Q: How does a binder grip a sheet where greasy side chains lie among polar ones, bordered by charged loops? The target is a ubiquitin-like domain-containing protein from Cyprinodontiformes, and the binder is a nanobody.

Target: MGRIYQVVVLVTGLDGQKITIDLCDNEKDMQRITVLELKQKIVGRIPGIPAGRTISDMKLIFGNKRLEADDTRLCEYGVIHKSSIHMVISLDGGPSL

Starting nanobody: QVQLQESGGGLVQPGGSLRLSCAASGDVDSIVIVGWYRQSPGKQRELVATIDMFGDTFHVYSVKGRFTISRENAKNAWYLQMNSLKPEDTGVYYCHAYDMDGAQSWGQGTQVTVSS

Predicted structure:
Amino acid sequence: MGRIYQVVVLVTGLDGQKITIDLCDNEKDMQRITVLELKQKIVGRIPGIPAGRTISDMKLIFGNKRLEADDTRLCEYGVIHKSSIHMVISLDGGPSL
Amino acid sequence: QVQLQESGGGLVQPGGSLRLSCAASGDVDSIVIVGWYRQSPGKQRELVATIDMFGDTFHVYSVKGRFTISRENAKNAWYLQMNSLKPEDTGVYYCHAYDMDGAQSWGQGTQVTVSS
């Protein structure tokens, strides 16, 4: 029996909106989820973000660390159930929010 | 917790400049992202600029090249340098901070009026 493992994504630039992202339903999968997979789960969930945003435009911060390496597991950064992850909107050339 | 206080607003002619300040107190070491937002009359509050704890900045299109967000070396104050001001920049400017745990703090706002 597993629980639904989640993180809370805090989107700067959208007036402090929080978006809960369901990651998986068991600890084994939680131990293997990567930064890339998290970014894929976020894409399309953030209201007001233009279509055509790529995963490479997404900047994530957890604690005092950038989540820069897409193939690195979240657990290696210390991310656990209900961790808060900041998403910085870094959109060179994108529309105003 | 973190408390924010803005200052530096005022009345200025088109083409003029202002520098807004945001002073933070309380648990300032927990701050990861600071932003300036503005609210024009009859409109929703909108993002103007952000700076993160690593010094990376973002500015919205309407202010890019005219406004610059920056951080004081002591890391308890942030600034918005506003150049080439236009009447459409008029509004109440708010400082906003996220901490490591996702808590938010807002200042009370400072009025910027760009008018002849």

A: It has to cover the hydrophobic surface while leaving polar groups with partners. At the start, the binder's CDR1 and CDR3 meet target H86, and CDR2 lies against target I61, R66 and L91. Numbering is sequential along each chain. All structures here are computed, and every verdict on binding is a prediction, not a measurement.

Q: What does Y98→E do in the binder's CDR3?

A: The modelled interface improves, and this mutant becomes the reference. Tyrosine packs against target L10 and H86. Glutamate keeps that packing and adds hydrogen bonds to target T12 and H86, which probably explains the gain. Binder G102 also picks up a backbone hydrogen bond to target K18.

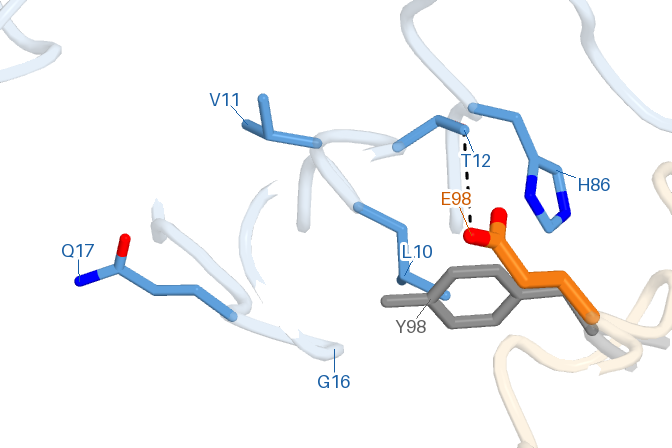
Y98→E near target L10, T12 and H86, with the old side chain gray, the new one orange and target residues blue. These views use one predicted model apiece and draw its polar contacts as dashes; some don't hold up in repeat predictions, and the text doesn't count them.

Q: And F54→Y in CDR2?

A: It ranks lower. Phenylalanine rests against target I61, N64, K65 and R66. Tyrosine hydrogen-bonds to the backbone of N64 and R66 but packs only on R66, so the new bonds apparently fail to repay the lost packing.

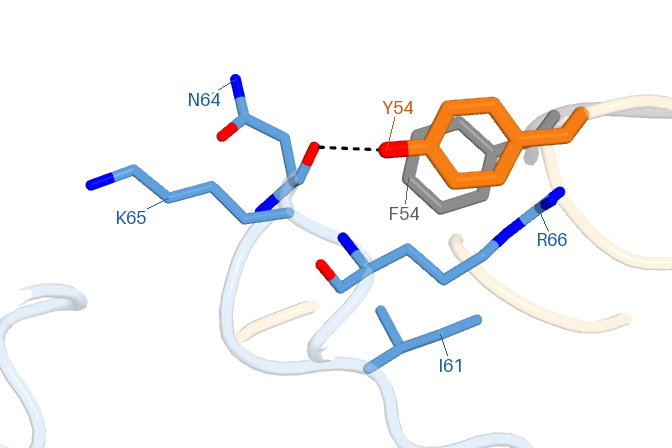
F54→Y beside target I61, N64, K65 and R66.

Q: What about E98→T?

A: The ranking holds level, and glutamate stays. Threonine keeps the hydrogen bond to target H86, while giving up the one to T12 and the packing on L10 and H86. That suggests H86 is the more important polar partner.

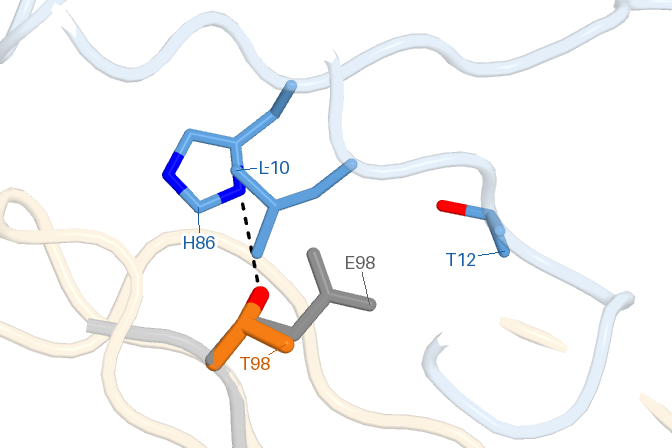
E98→T with target L10, T12 and H86.

Q: How does D56→F fare in CDR2?

A: The modelled interface deteriorates. Aspartate forms a salt bridge with target R66, whereas phenylalanine only grazes it. The likely cost is losing a negative charge beside the arginine.

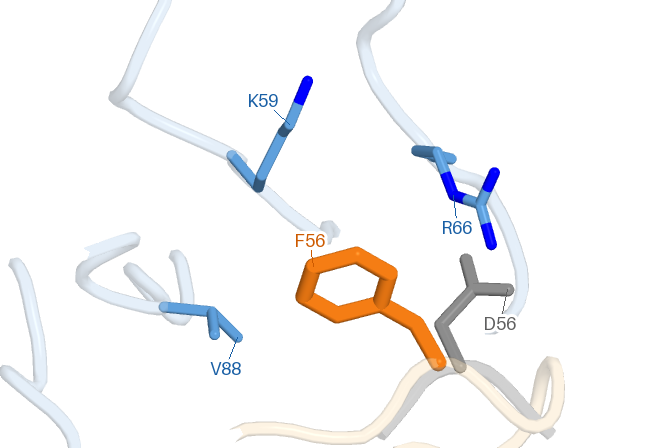
D56→F near target K59, R66 and V88.

Q: What happens with G102→R in CDR3?

A: It ranks far lower. Glycine's backbone bonds to target K18, but with arginine the complex has no reliable predicted arrangement. A long positive side chain near that lysine may be unwelcome, though there are no trustworthy contacts to check this against.

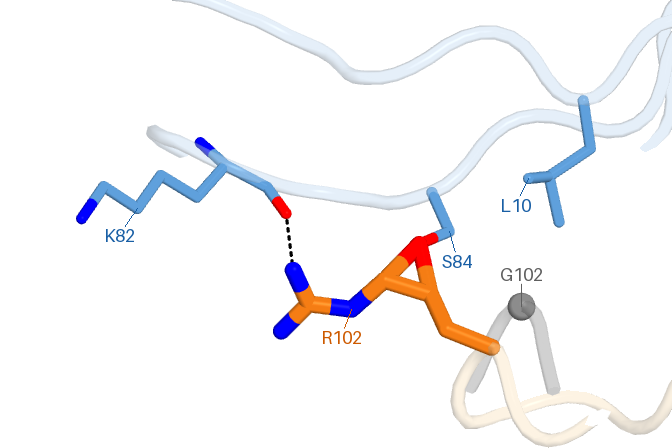
G102→R with target L10, K82 and S84.

Q: And F58→Y in CDR2?

A: There is little change, so phenylalanine remains. Its packing on target S90 gives way to a hydrogen bond from tyrosine to the backbone of target L91, seemingly an even trade.

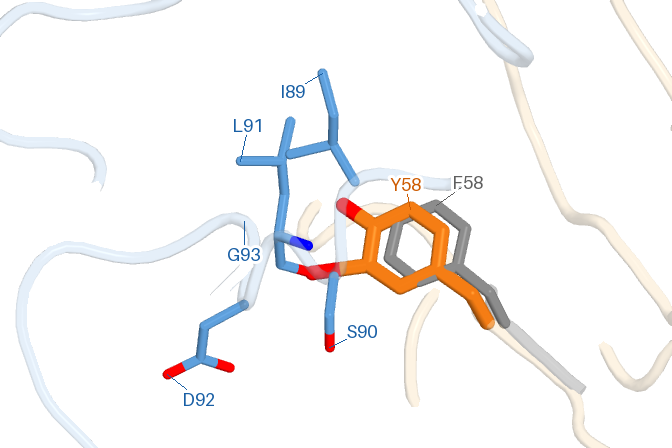
F58→Y beside the target stretch from I89 to G93.

Q: What does E98→I do?

A: This mutant ranks lower. Isoleucine still touches target H86, but it loses L10 and cannot make glutamate's hydrogen bonds. The bond between binder G102 and target K18 goes too. Similarly branched threonine holds level, so the missing polar group is a plausible cause.

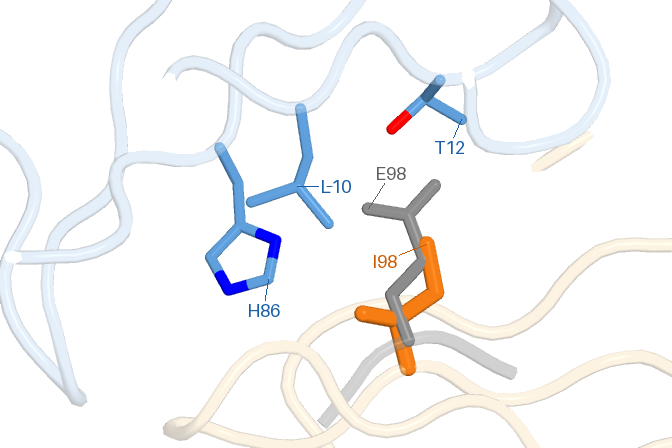
E98→I with target L10, T12 and H86.

Q: What about G102→V?

A: It ranks about the same and is not kept. Valine preserves the backbone bond to target K18 and adds packing on L10, K18, S84 and H86. Binder D101 loses its backbone bond to target S84, which may offset the gain.

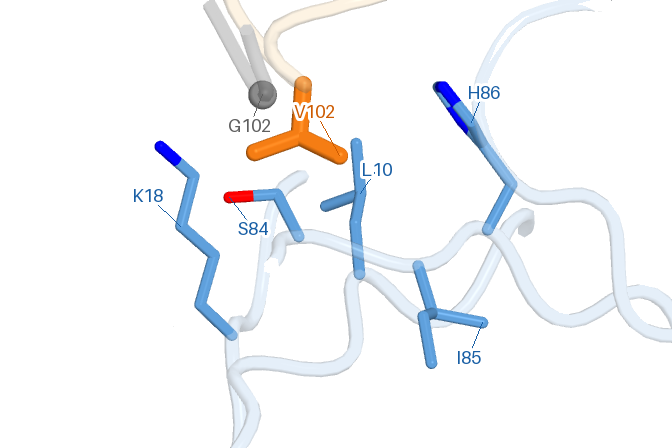
G102→V among target L10, K18, S84 and H86.

Q: How does E98→S compare?

A: The modelled interface improves, making this the new reference. Serine hydrogen-bonds to target H86 and packs against it, without glutamate's reach to L10 and T12. A small polar group may fit more comfortably here, although the contacts alone do not explain the advantage.

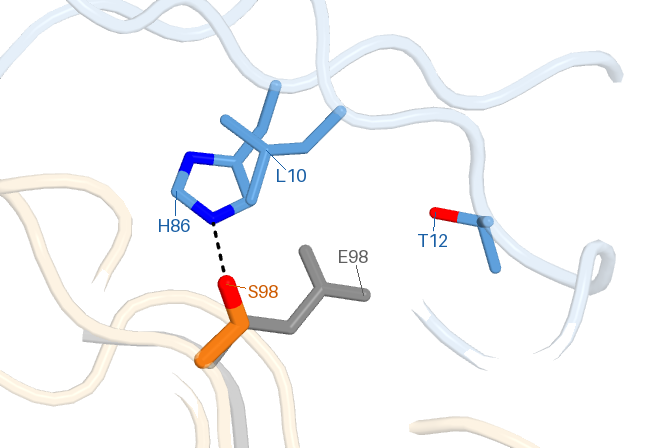
E98→S with target L10, T12 and H86.

Q: What comes of F58→R/M100→Y/D101→E/G102→E?

A: The combination ranks lower and is dropped. Binder R58 extends the packing from target L91 to V88 and S90, and E102 gains a salt bridge to target K18 and a hydrogen bond to S84. However, Y100 loses methionine's packing on target G63 and N64, and E101 loses the backbone bond to S84. No single mutation can be blamed.

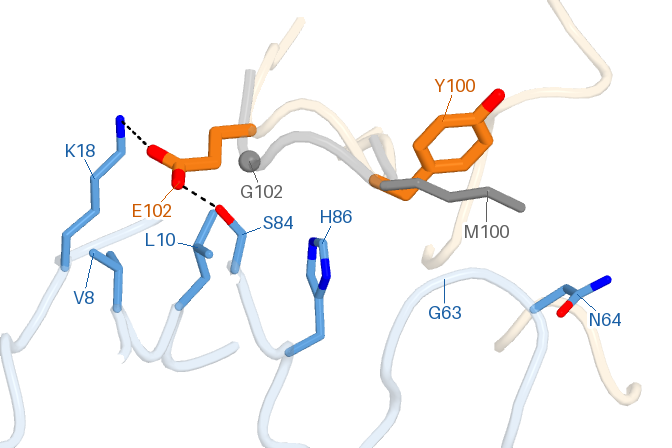
M100→Y/G102→E near target L10, K18, G63, N64, S84 and H86.

Q: And F58→S?

A: The modelled interface is essentially unchanged, and the reference stands. Serine touches target L91, as phenylalanine does, and also hydrogen-bonds to its backbone. The aromatic ring appears dispensable.

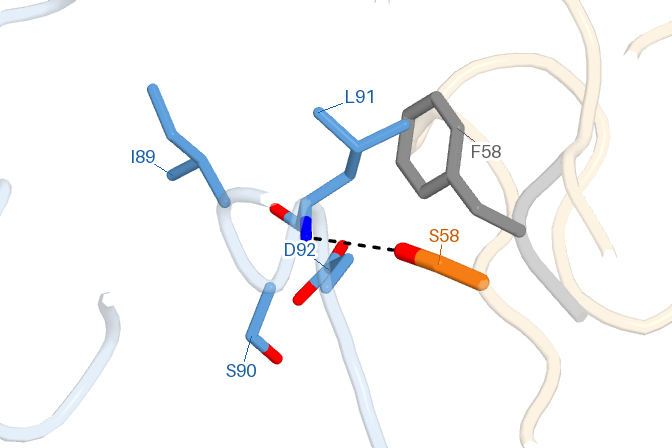
F58→S beside target I89, S90, L91 and D92.

Q: What does D99→K do in CDR3?

A: It ranks about level and is not carried forward. Aspartate has only marginal contact with target H86 in this reference, and lysine bonds to it through the backbone. A contact made by the main chain may be why reversing the charge matters so little.

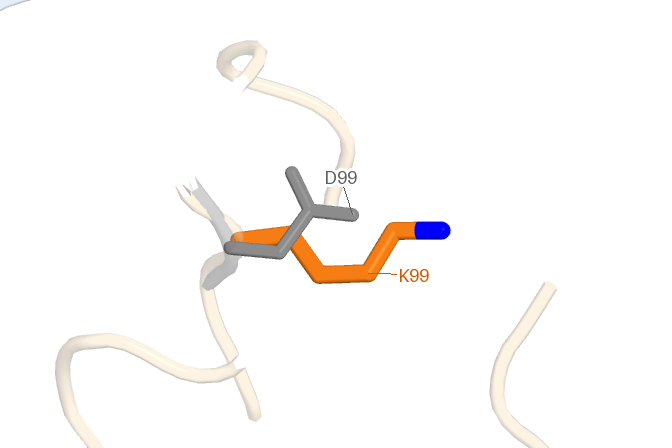
D99→K, with no target residue near enough to be drawn.

Q: What about F54→V?

A: The modelled interface deteriorates sharply. Phenylalanine packs against target I61, K65 and R66, while the valine mutant cannot be placed on the target with confidence. Given the tyrosine result, this spot seems to need both the size of a ring and a nonpolar tip.

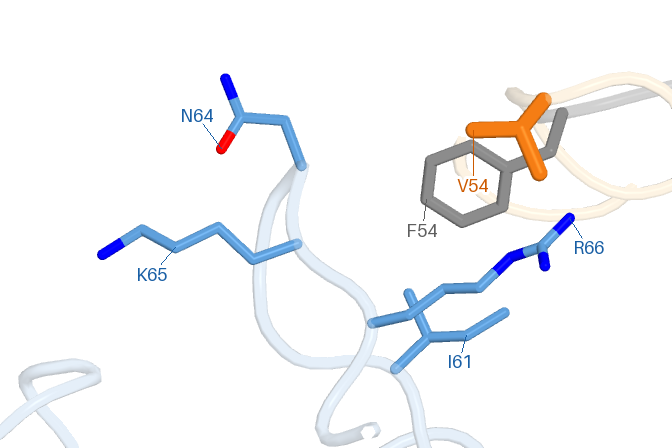
F54→V with target I61, N64, K65 and R66.

Q: How does G102→I fare?

A: It ranks higher and takes over as the reference. Isoleucine retains glycine's backbone bond to target K18 and packs on V8, L10, K18, S84 and H86. Like valine, it costs binder D101 its bond to S84, but it also reaches V8. That extra hydrophobic coverage may tip the balance.

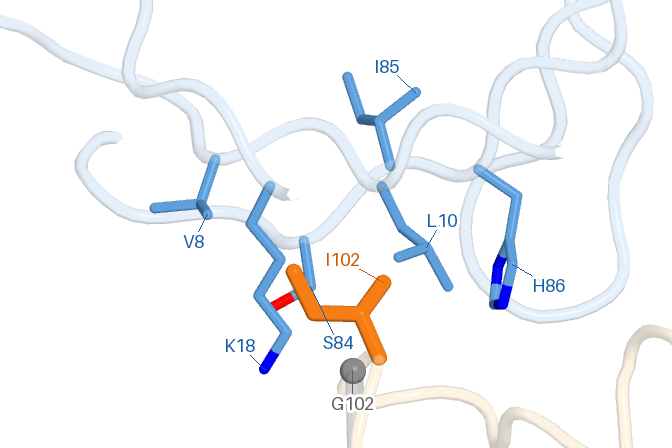
G102→I among target V8, L10, K18, S84 and H86.

Q: And I102→E?

A: The mutant ranks lower. Glutamate forms a salt bridge with target K18 and a hydrogen bond to S84, but it gives up V8, H86 and the backbone bond to K18. Nearby binder residues D99 and Q104 also lose contacts. Nonpolar packing appears to be worth more here than a charge pair.

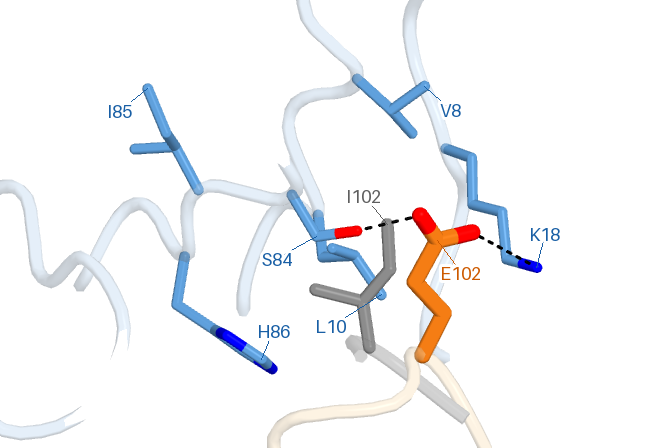
I102→E among target V8, L10, K18, S84 and H86.

Q: What happens with M53→L/F58→Q/D101→E/Q104→E?

A: The modelled interface improves, and all four enter the reference. In CDR2, L53 adds target I61 to methionine's contact with N64. Q58 keeps S90, packs on L91 and hydrogen-bonds to its backbone. In CDR3, E101 only skims target S84, as aspartate does, while E104 keeps L10 and trades its contacts with G16 for packing on K18. Binder K64 also gains a salt bridge to target D92. The credit belongs to the set as a whole.

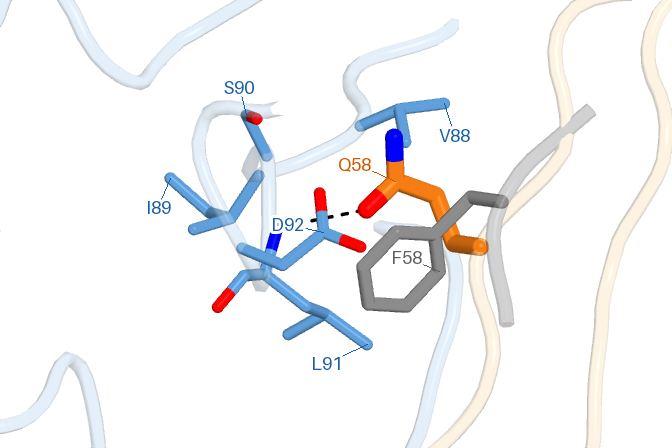
F58→Q beside target V88, S90, L91 and D92.

Q: What does S98→L do?

A: It ranks far lower, so serine stays. Leucine packs on target L10 and H86 but lacks the hydrogen bond to H86. Binder I102 also loses its contact with V8 and its backbone bond to K18, suggesting that the nonpolar bulk shifts CDR3.

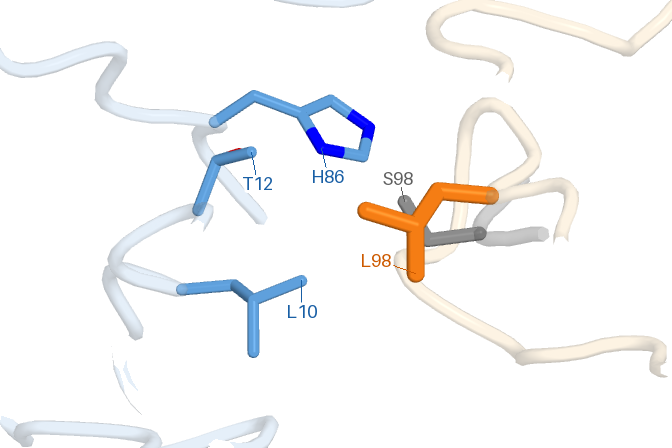
S98→L with target L10, T12 and H86.

Q: Which design comes out on top?

A: The one carrying M53→L/F58→Q/Y98→S/D101→E/G102→I/Q104→E. It ranks far higher than the start, and its interface is predicted with confidence.

Final nanobody: QVQLQESGGGLVQPGGSLRLSCAASGDVDSIVIVGWYRQSPGKQRELVATIDLFGDTQHVYSVKGRFTISRENAKNAWYLQMNSLKPEDTGVYYCHASDMEIAESWGQGTQVTVSS

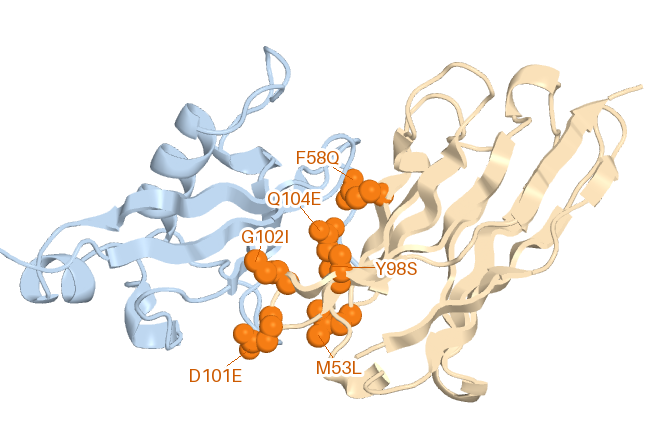
The whole final complex, with the target pale blue, the binder pale orange and side chains that differ from the start as orange spheres.

Q: What does this target want from a binder?

A: The predictions favor a small polar side chain at binder position 98, hydrogen-bonded to target H86, and a branched hydrophobic one at 102, long enough to cover target V8 as well as L10. In CDR2 they favor phenylalanine at 54, against target I61 and the N64 to R66 loop, and aspartate at 56, paired with target K59 and R66. Binder positions 58 and 99 appear more tolerant.

They disfavor leucine, isoleucine or tyrosine at 98, arginine or glutamate in place of isoleucine at 102, shrinking or hydroxylating the ring at 54, and replacing the charge at 56 with a ring. In these models, an added hydrogen bond or salt bridge does not make up for displacing well-fitted hydrophobic packing.